The target is a DUF2255 domain-containing protein.

Target sequence: MTVQELETLVQSKKVHQIRCGDHRFIDITIVATEGRFFVRQYKFRKRSWYDAFLVNPEGAMKIGDLEVEIKGVVPDDIDQVNPKVNKAYRKLLGLIYPAMRLTYDTKKHEASTLELVPTL

Starting nanobody, numbered sequentially along the chain: QVQLQESGGGLVQPGGSLRLSCAASGRTISRYPMSWFRQAPGKEREFVAVAGPNGGSTFYADSVQGRFTVSRDDAKNTVYLQMNSLKPEDTAVYYCAIFEVDGGDGIIDYWGQGTQVTVSA

Structure prediction before any mutation:
């Protein structure tokens, strides 16, 4: 499977699943742009999936029945990629995303950008 | 799941007022932001207003700021849009929407079927 095929599958639905290490799969919105995959927090509670990936980057994402091994990492170009990630969320979620940004902590949301690097 | 039912639309003269309601069923909505959108014929759907769950923070599109007021009655599981000083350009189908952030940061959105507002002399 190509990265472009995976990108198309990720973009086909608003909610997919991820798993860090041996934890269970959780529902999450995944966005894709320029062959890269990203997730962000909207709830900033302790023992989050975000914190789990900082300790153990190994995991998987599940797109329908397809399971893809990933590494969850903070992108080293987060400041450059965040505007593109914003656009990817806007494209996927439509008008609901700007409304969400008005009602949630935008700085924390953008700071929580985690990249999912697939092993294909 | 959550179902949203808009009401209160109709025909009104320029300068008039209408109050739209959006009743939610299936779940208590007090912890979710509640939003209004509208779509005029031949145009893209656009944001109108949002009422936040905590603190009652509200936000408006520039085109309606000062004329429209969004509010919520969490005891009735309902959100309102008070529309004053209505103009012909406010003619549209008005949609209520909520978004839910799931426990894993999944975004789920729910939309009503819409209610027609027509502002005409």
């Amino acid at each position: 499977m190509t990265v472009q095929e995976l990108e198309t599958l990720v973009q086909s639905k608003k909610v997919h699943q991820i798993r860090c290490g041996d934890h269970r799969f959780i529902d999450i919105t995944i966005v894709a742009t320029e062959g890269r995959f990203f997730v962000r927090q909207y709830k900033f509670r302790k023992r989050s999936w975000y914190d789990a990936f900082l300790v153990n980057p190994e995991g998987a994402m599940k797109i329908g029945d397809l399971e893809v091994e990933i590494k969850g990492v903070v992108p080293d170009d987060i400041d450059q990629v965040n505007p593109k990630v914003n656009k990817a969320y806007r494209k996927l979620l439509g008008l609901i995303y700007p409304a969400m940004r008005l009602t949630y902590d935008t700085k924390k949301h953008e700071a929580s950008t985690l990249e999912l690097v697939p092993t294909l | 799941q959550v179902q949203l039912q808009e009401s209160g639309g109709g025909l009104v003269q320029p300068g008039g007022s209408l109050r739209l309601s959006c009743a939610a069923s299936g779940r208590t909505i007090s912890r979710y932001p509640m939003s209004w959108f509208r779509q005029a014929p031949g145009k893209e759907r656009e944001f109108v207003a949002v009422a936040g769950p905590n603190g009652g923070s509200t936000f408006y599109a520039d085109s309606v700021q000062g004329r429209f007021t969004v509010s919520r009655d969490d005891a009735k599981n309902t959100v309102y849009l008070q529309m004053n000083s209505l103009k012909p350009e406010d003619t549209a189908v008005y949609y209520c929407a909520i978004f839910e952030v799931d426990g894993g940061d999944g975004i789920i959105d729910y939309w009503g079927q819409g209610t027609q507002v027509t502002v005409s002399a």

All structures and binding outcomes described here are computed predictions, not measurements.

## Mutant 1: Larger side chains in CDR3

Problem: What does G103Y+G106M+I108L do in the binder's CDR3 loop?

Solution: The calculation disfavors it, so the starting nanobody remains the working design. Binder Gly103 originally grazes target Lys43 and Arg45, Gly106 lies by target Val15 and the Asp27 to Thr29 strand, and Ile108 brushes target Val15. The mutant has no reliable placement. Bulk replacing the glycines may crowd or stiffen the loop.

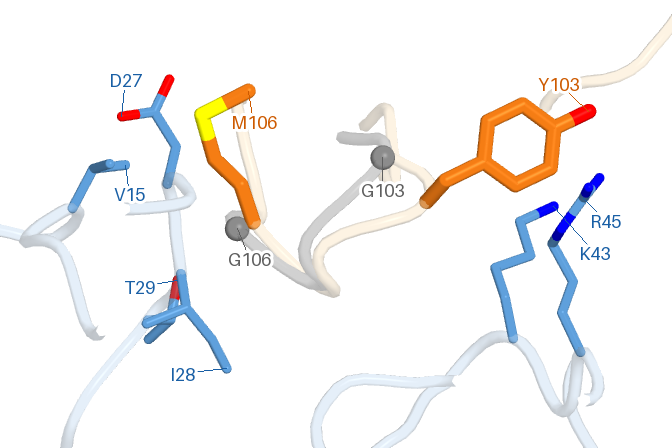
G106M and G103Y, with old side chains in gray, new ones in orange, and target residues including Asp27, Lys43 and Arg45 in blue. In every panel, a dashed line is a polar contact in that particular model; the text follows the consensus of the predictions, so the two can differ.

## Mutant 2: Small extensions

Problem: Does the gentler CDR3 combination V101I+G104N+D105E help?

Solution: It is disfavored by the calculation. In the working design, binder Val101 rests against target Tyr42, Lys43 and Tyr104, while binder Asp105 hydrogen-bonds to target Trp49 and the backbone of Tyr42 and Lys43. Glutamate keeps the charge but may overshoot those partners. With three mutations and an uncertain complex, that is only a guess.

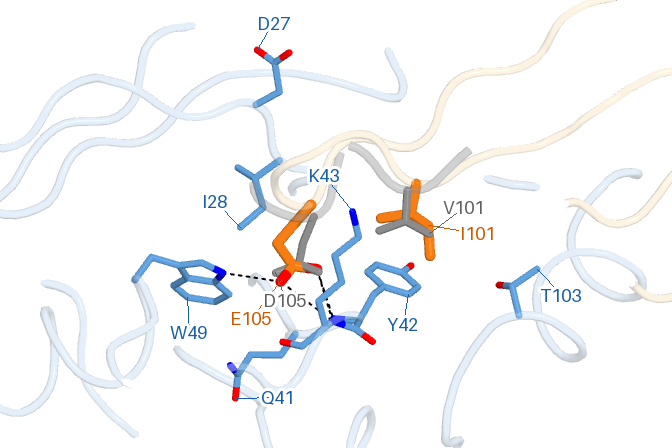
D105E and V101I near target Gln41, Tyr42, Lys43 and Trp49.

## Mutant 3: Two amides and an isomer

Problem: How does D102N+G104N+I107L fare in the same loop?

Solution: The calculation disfavors this mutant. Asparagine removes binder Asp102's charge near target Asp27, but also adds bulk where binder Gly104 skims the target strand. Leucine reshapes binder Ile107, which nestles against target Tyr42, Leu93 and Met100. No dependable structure emerges to show which change matters.

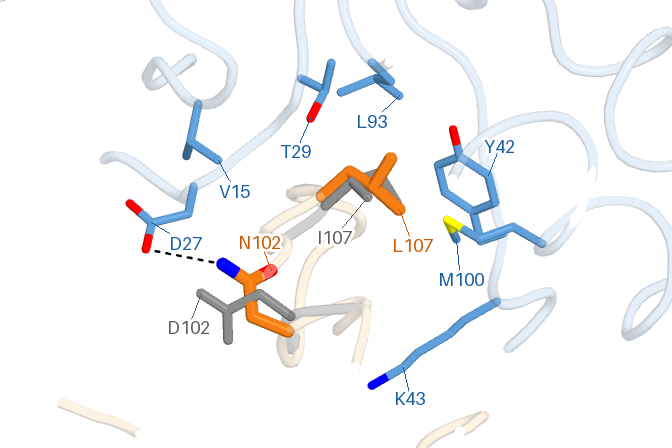
I107L and D102N with target Asp27, Tyr42, Leu93 and Met100.

## Mutant 4: Rings for glycines

Problem: What happens when G103W+G106Y puts two aromatic rings into CDR3?

Solution: The pair is disfavored. Both glycines make only glancing contact with the target, and the model cannot settle on a binding mode with rings in their place. As in mutant 1, the loop may lack room or lose a backbone shape that glycine allows.

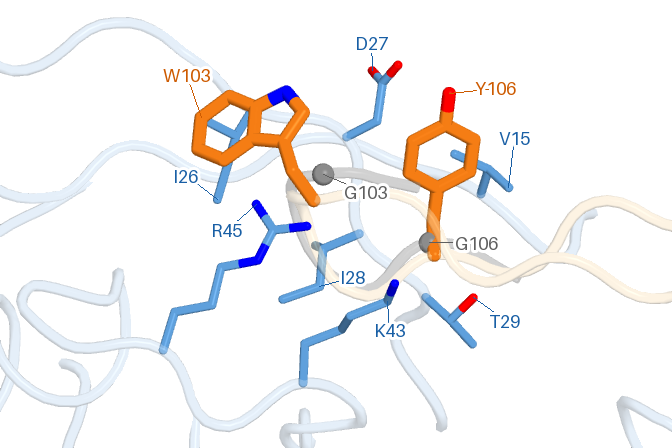
G106Y and G103W beside target Val15, Ile26 to Thr29, Lys43 and Arg45.

## Mutant 5: An acid at 103

Problem: Does G103E alone make a difference?

Solution: It is neither favored nor disfavored by the calculation, and is not kept. Where glycine brushes target Lys43 and Arg45, binder Glu103 makes a backbone hydrogen bond to that arginine but no salt bridge. This CDR3 position evidently accepts a side chain, which points some suspicion at position 106 in mutants 1 and 4.

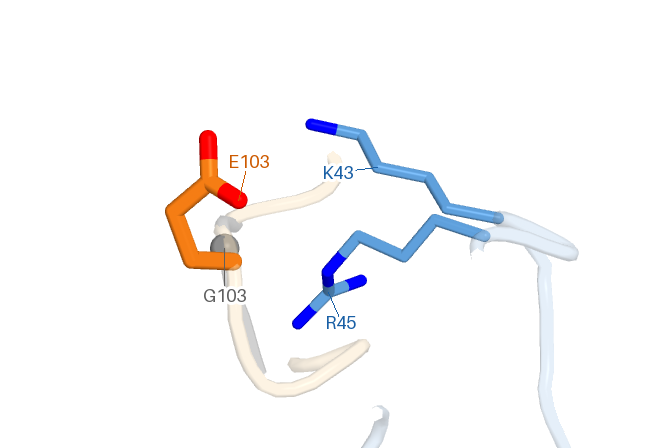
G103E next to target Lys43 and Arg45.

## Mutant 6: Leucine at 102

Problem: What comes of trading a CDR3 charge for hydrocarbon with D102L?

Solution: The calculation favors it, and D102L enters the working design. Binder Asp102 has a backbone hydrogen bond to target Lys43 but sits close to another negative charge, target Asp27. Leucine instead lies against target Val15 and Asp27. Relief of repulsion and new packing probably both contribute.

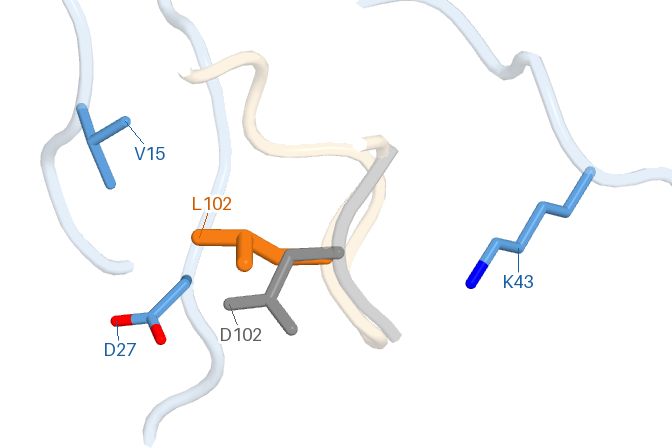
D102L with target Val15, Asp27 and Lys43.

## Mutant 7: Two hydroxyls

Problem: How does CDR3 respond to L102S+I107Y?

Solution: This mutant is strongly disfavored, and its position on the target is uncertain. Serine offers less surface than leucine to target Val15 and Asp27. Tyrosine may be too large for binder Ile107's place among target Tyr42, Leu93 and Met100. Either mutation could be responsible.

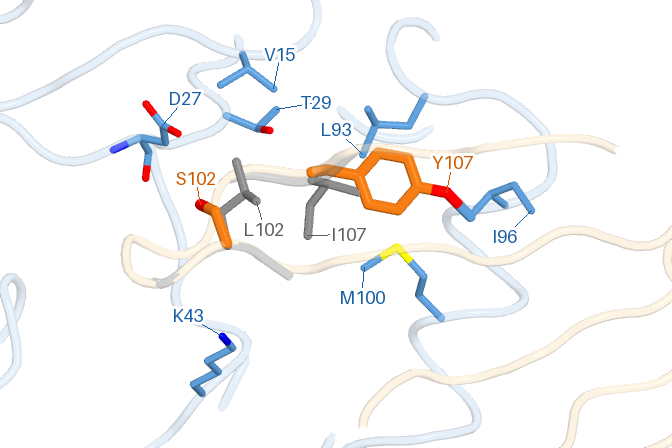
I107Y and L102S near target Val15, Asp27, Leu93 and Met100.

## Mutant 8: One tyrosine out, another in

Problem: What is the effect of Y32G+F99Y, spanning CDR1 and CDR3?

Solution: The pair is favored by the calculation, and both mutations carry forward. Binder Tyr99 keeps phenylalanine's contacts with target Ile96, Met100 and Tyr104 and adds a hydrogen bond to target Thr103. That bond is a plausible explanation. Binder position 32 has no lasting target contact before or after, though an indirect contribution remains possible.

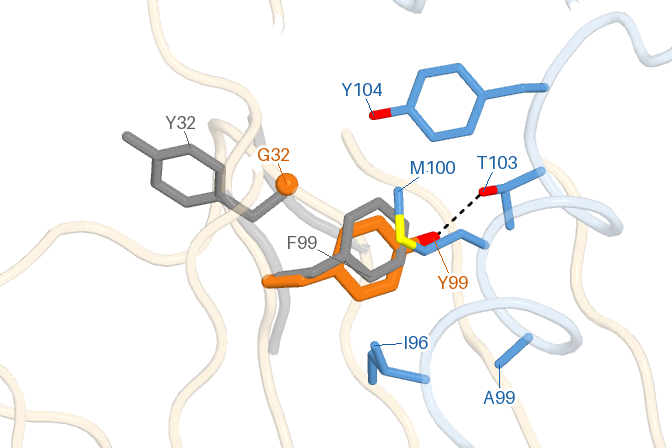
F99Y and Y32G with target Ile96, Met100, Thr103 and Tyr104.

## Mutant 9: A side chain in CDR2

Problem: Is G52L a useful addition to CDR2?

Solution: No, the calculation disfavors it. Binder Leu52 presses against target Thr103, which glycine hardly reaches, but binder Tyr99 loses its contact with target Tyr104. The added bulk may disturb neighboring packing that is worth more.

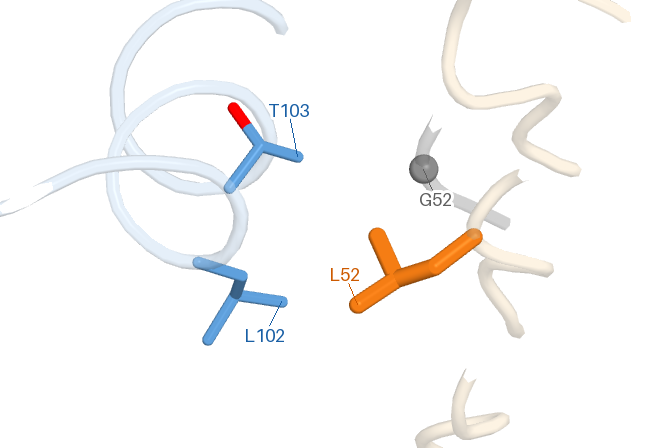
G52L beside target Leu102 and Thr103.

## Mutant 10: A ring, an acid and a serine

Problem: How does P33F+G103D+G104S fare across CDR1 and CDR3?

Solution: Favored by the calculation, it becomes the working design. Binder Pro33 contacts only target Thr103, whereas Phe33 spreads over target Ala99, Met100, Thr103 and Tyr104, a largely nonpolar surface suited to a ring.

In CDR3, Asp103 turns a faint contact into salt bridges with target Lys43 and Arg45. Binder Ser104 hydrogen-bonds to the target Asp27 backbone, as glycine does, and adds packing with target Ile26 and a backbone hydrogen bond to target Trp49. Nearby contacts rearrange too, with binder Phe47 taking over target Leu95 from binder Phe37 and Arg45. This mutant alone cannot divide the credit.

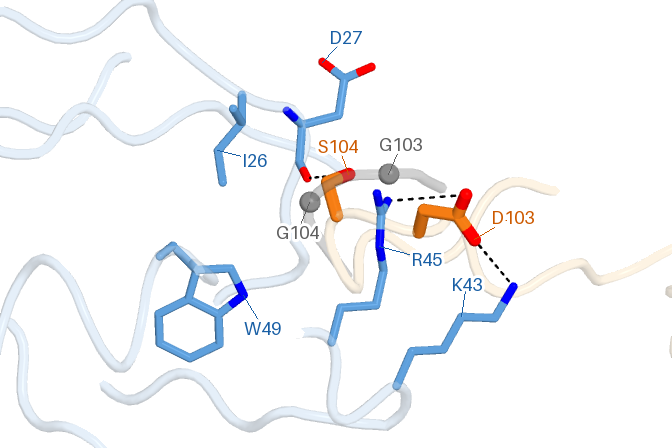
G104S and G103D with target Ile26, Asp27, Lys43, Arg45 and Trp49.

## Mutant 11: Methionine at 105

Problem: What happens when D105M makes another CDR3 acid nonpolar?

Solution: The calculation strongly disfavors it. Binder Asp105's hydrogen bonds to target Trp49 and the backbone of Tyr42 and Lys43 disappear. The nanobody shifts, and Met105 settles against target Arg40, Tyr42, Tyr89, Tyr104 and His109, with a backbone hydrogen bond to Arg40. This new packing apparently cannot replace a well-matched polar network.

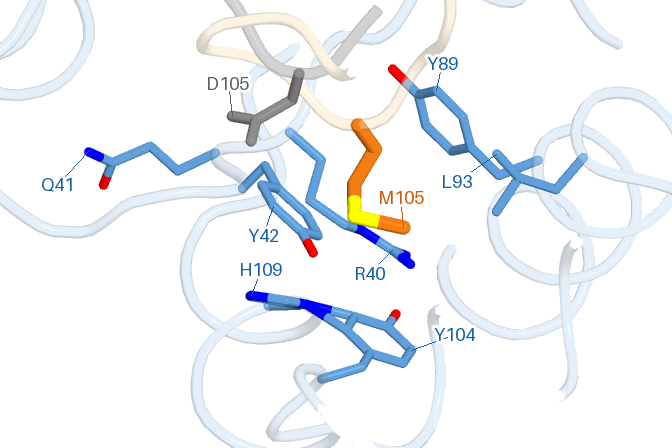
D105M, with the old binder overlaid on the new pose, among target Arg40, Tyr42, Tyr89, Tyr104 and His109.

## Mutant 12: Leucine at 99

Problem: Does CDR3 benefit from the aromatic-to-aliphatic swap Y99L?

Solution: The swap is disfavored. In the current working design, binder Tyr99 reaches target Lys14, Leu93 and Ile96, and leucine retains only Ile96. Binder Phe33 also loses target Ala99, Met100 and Tyr104, although the framework gains contacts. The tyrosine ring may both cover the target and help seat CDR1.

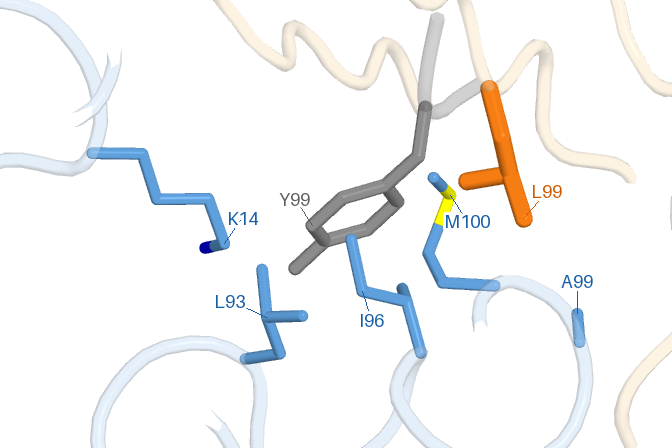
Y99L near target Lys14, Leu93, Ile96, Ala99 and Met100.

## Mutant 13: Proline at 33

Problem: What does F33P, restoring the original CDR1 residue, do on its own?

Solution: It is disfavored by a wide margin. Proline gives up the ring's broad coverage and only grazes target Thr103, while binder Phe47 and Val50 lose target Ile96. This reversal isolates Phe33 as important in the working design, though it leaves the contributions of binder Asp103 and Ser104 unresolved.

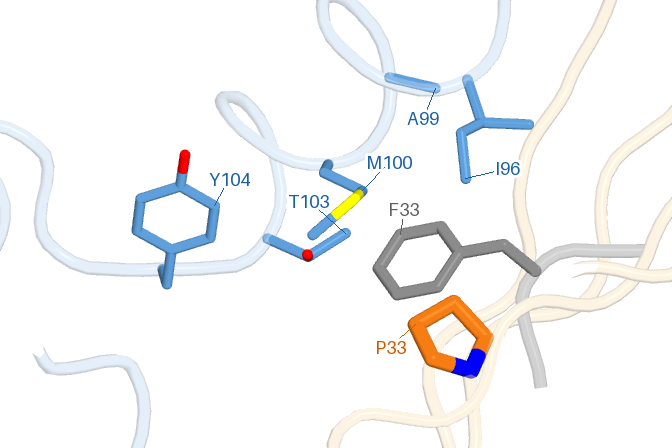
F33P with target Ile96, Ala99, Met100, Thr103 and Tyr104.

## Mutant 14: A change in each CDR

Problem: How does S35Y+F59Y+G106D perform?

Solution: The calculation heavily disfavors it. Binder Ser35 scarcely meets target Ile96, while Tyr35 contacts it and Ala99 and hydrogen-bonds to the target backbone. However, binder Phe33 loses target Met100 and Tyr104. Binder Tyr59 keeps target Leu102 but drops Pro98 and Ala99. Binder Asp106 presses against target Val15, Asp27 and Ile28, where glycine only skims the strand. Like-charge repulsion and disrupted aromatic packing are both plausible causes.

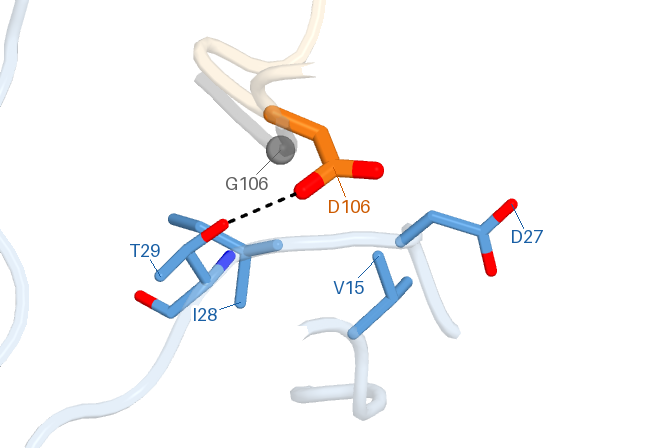
G106D beside target Val15, Asp27, Ile28 and Thr29.

## Mutant 15: Lysine at 107

Problem: What does a positive charge, I107K, bring to CDR3?

Solution: It is strongly disfavored by the calculation. Binder Ile107 sits among target Thr29, Tyr42, Leu93 and Met100, with a backbone hydrogen bond to Thr29. The lysine mutant yields no trustworthy complex, probably because burying a charge in this mostly nonpolar site is costly.

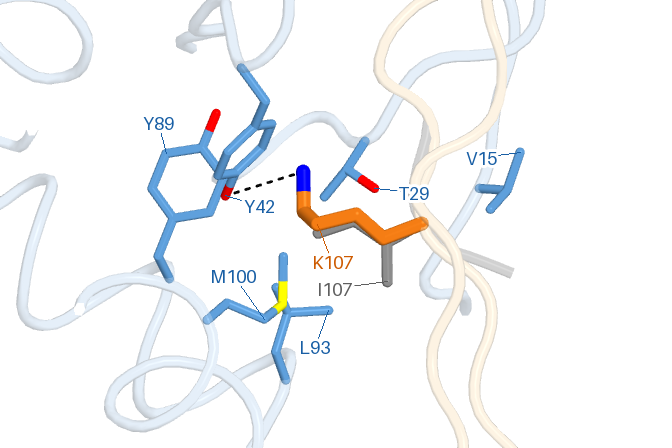
I107K among target Thr29, Tyr42, Leu93 and Met100.

## Mutant 16: Branched side chains

Problem: Does L102V+D103T+D105T suit CDR3?

Solution: The calculation disfavors it sharply and finds no convincing placement. Binder Leu102 by now only brushes target Asp27 and Lys43, so the lost acids are the likelier cause. Threonine cannot reproduce binder Asp103's salt bridges and may fail to maintain Asp105's hydrogen bonds, though these effects are not separated.

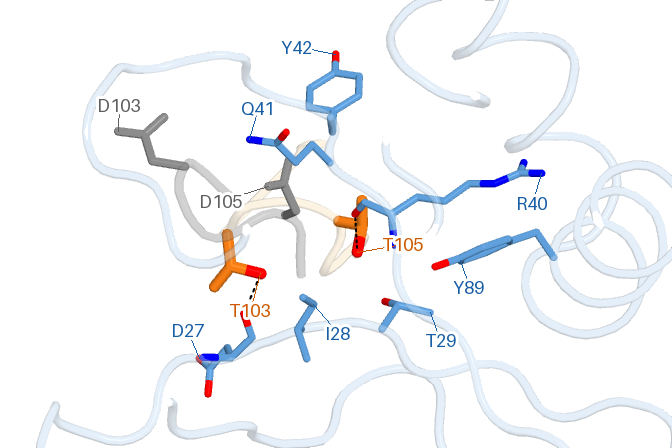
D105T and D103T with target Asp27, Thr29, Arg40, Gln41 and Tyr42.

## What this target wants

The best design overall carries Y32G+P33F+F99Y+D102L+G103D+G104S. The calculation strongly favors it over the start and models its interface with confidence.

Final sequence: QVQLQESGGGLVQPGGSLRLSCAASGRTISRGFMSWFRQAPGKEREFVAVAGPNGGSTFYADSVQGRFTVSRDDAKNTVYLQMNSLKPEDTAVYYCAIYEVLDSDGIIDYWGQGTQVTVSA

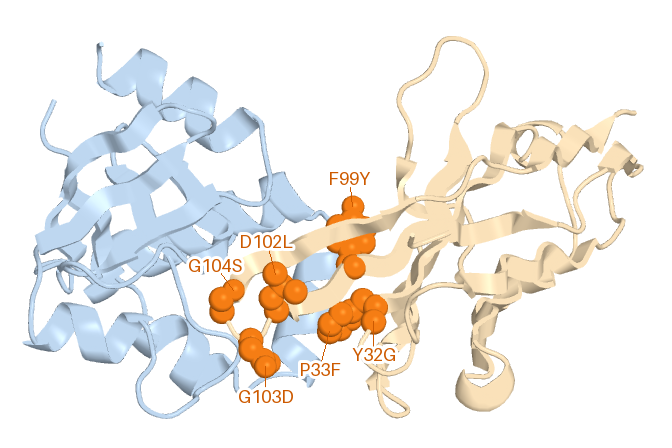
The whole final complex, with the target in pale blue, the binder in pale orange, and side chains that differ from the start as orange spheres.

The predictions favor broad nonpolar coverage of the target's largely helical stretch from Leu93 to Tyr104. Aromatic rings are preferred at binder positions 33 and 99, supported by Phe47, Val50, Pro53 and Phe59. The binder's compact hydrophobic Val101 and Ile107 each bridge target Tyr42 and Met100.

Beside that patch, the predictions favor short, precisely placed polar groups. Binder Asp105 hydrogen-bonds to target Trp49 and the backbone of Tyr42 and Lys43, and every mutant replacing it is disfavored. Binder Asp103 pairs with target Lys43 and Arg45, binder Asp109 with target Lys14, and binder Ser104 with the target Asp27 backbone, though none is tested alone. At binder position 102, near target Asp27, leucine is preferred to aspartate.

The predictions argue against lysine at binder position 107, methionine at 105, leucine at 52, and removing the ring at 33 or 99. Keeping binder Gly106 also looks prudent, although its replacements are tested only alongside other mutations. Extra contacts at one position seem to help little when they displace the hydrogen bonds or aromatic packing already in place.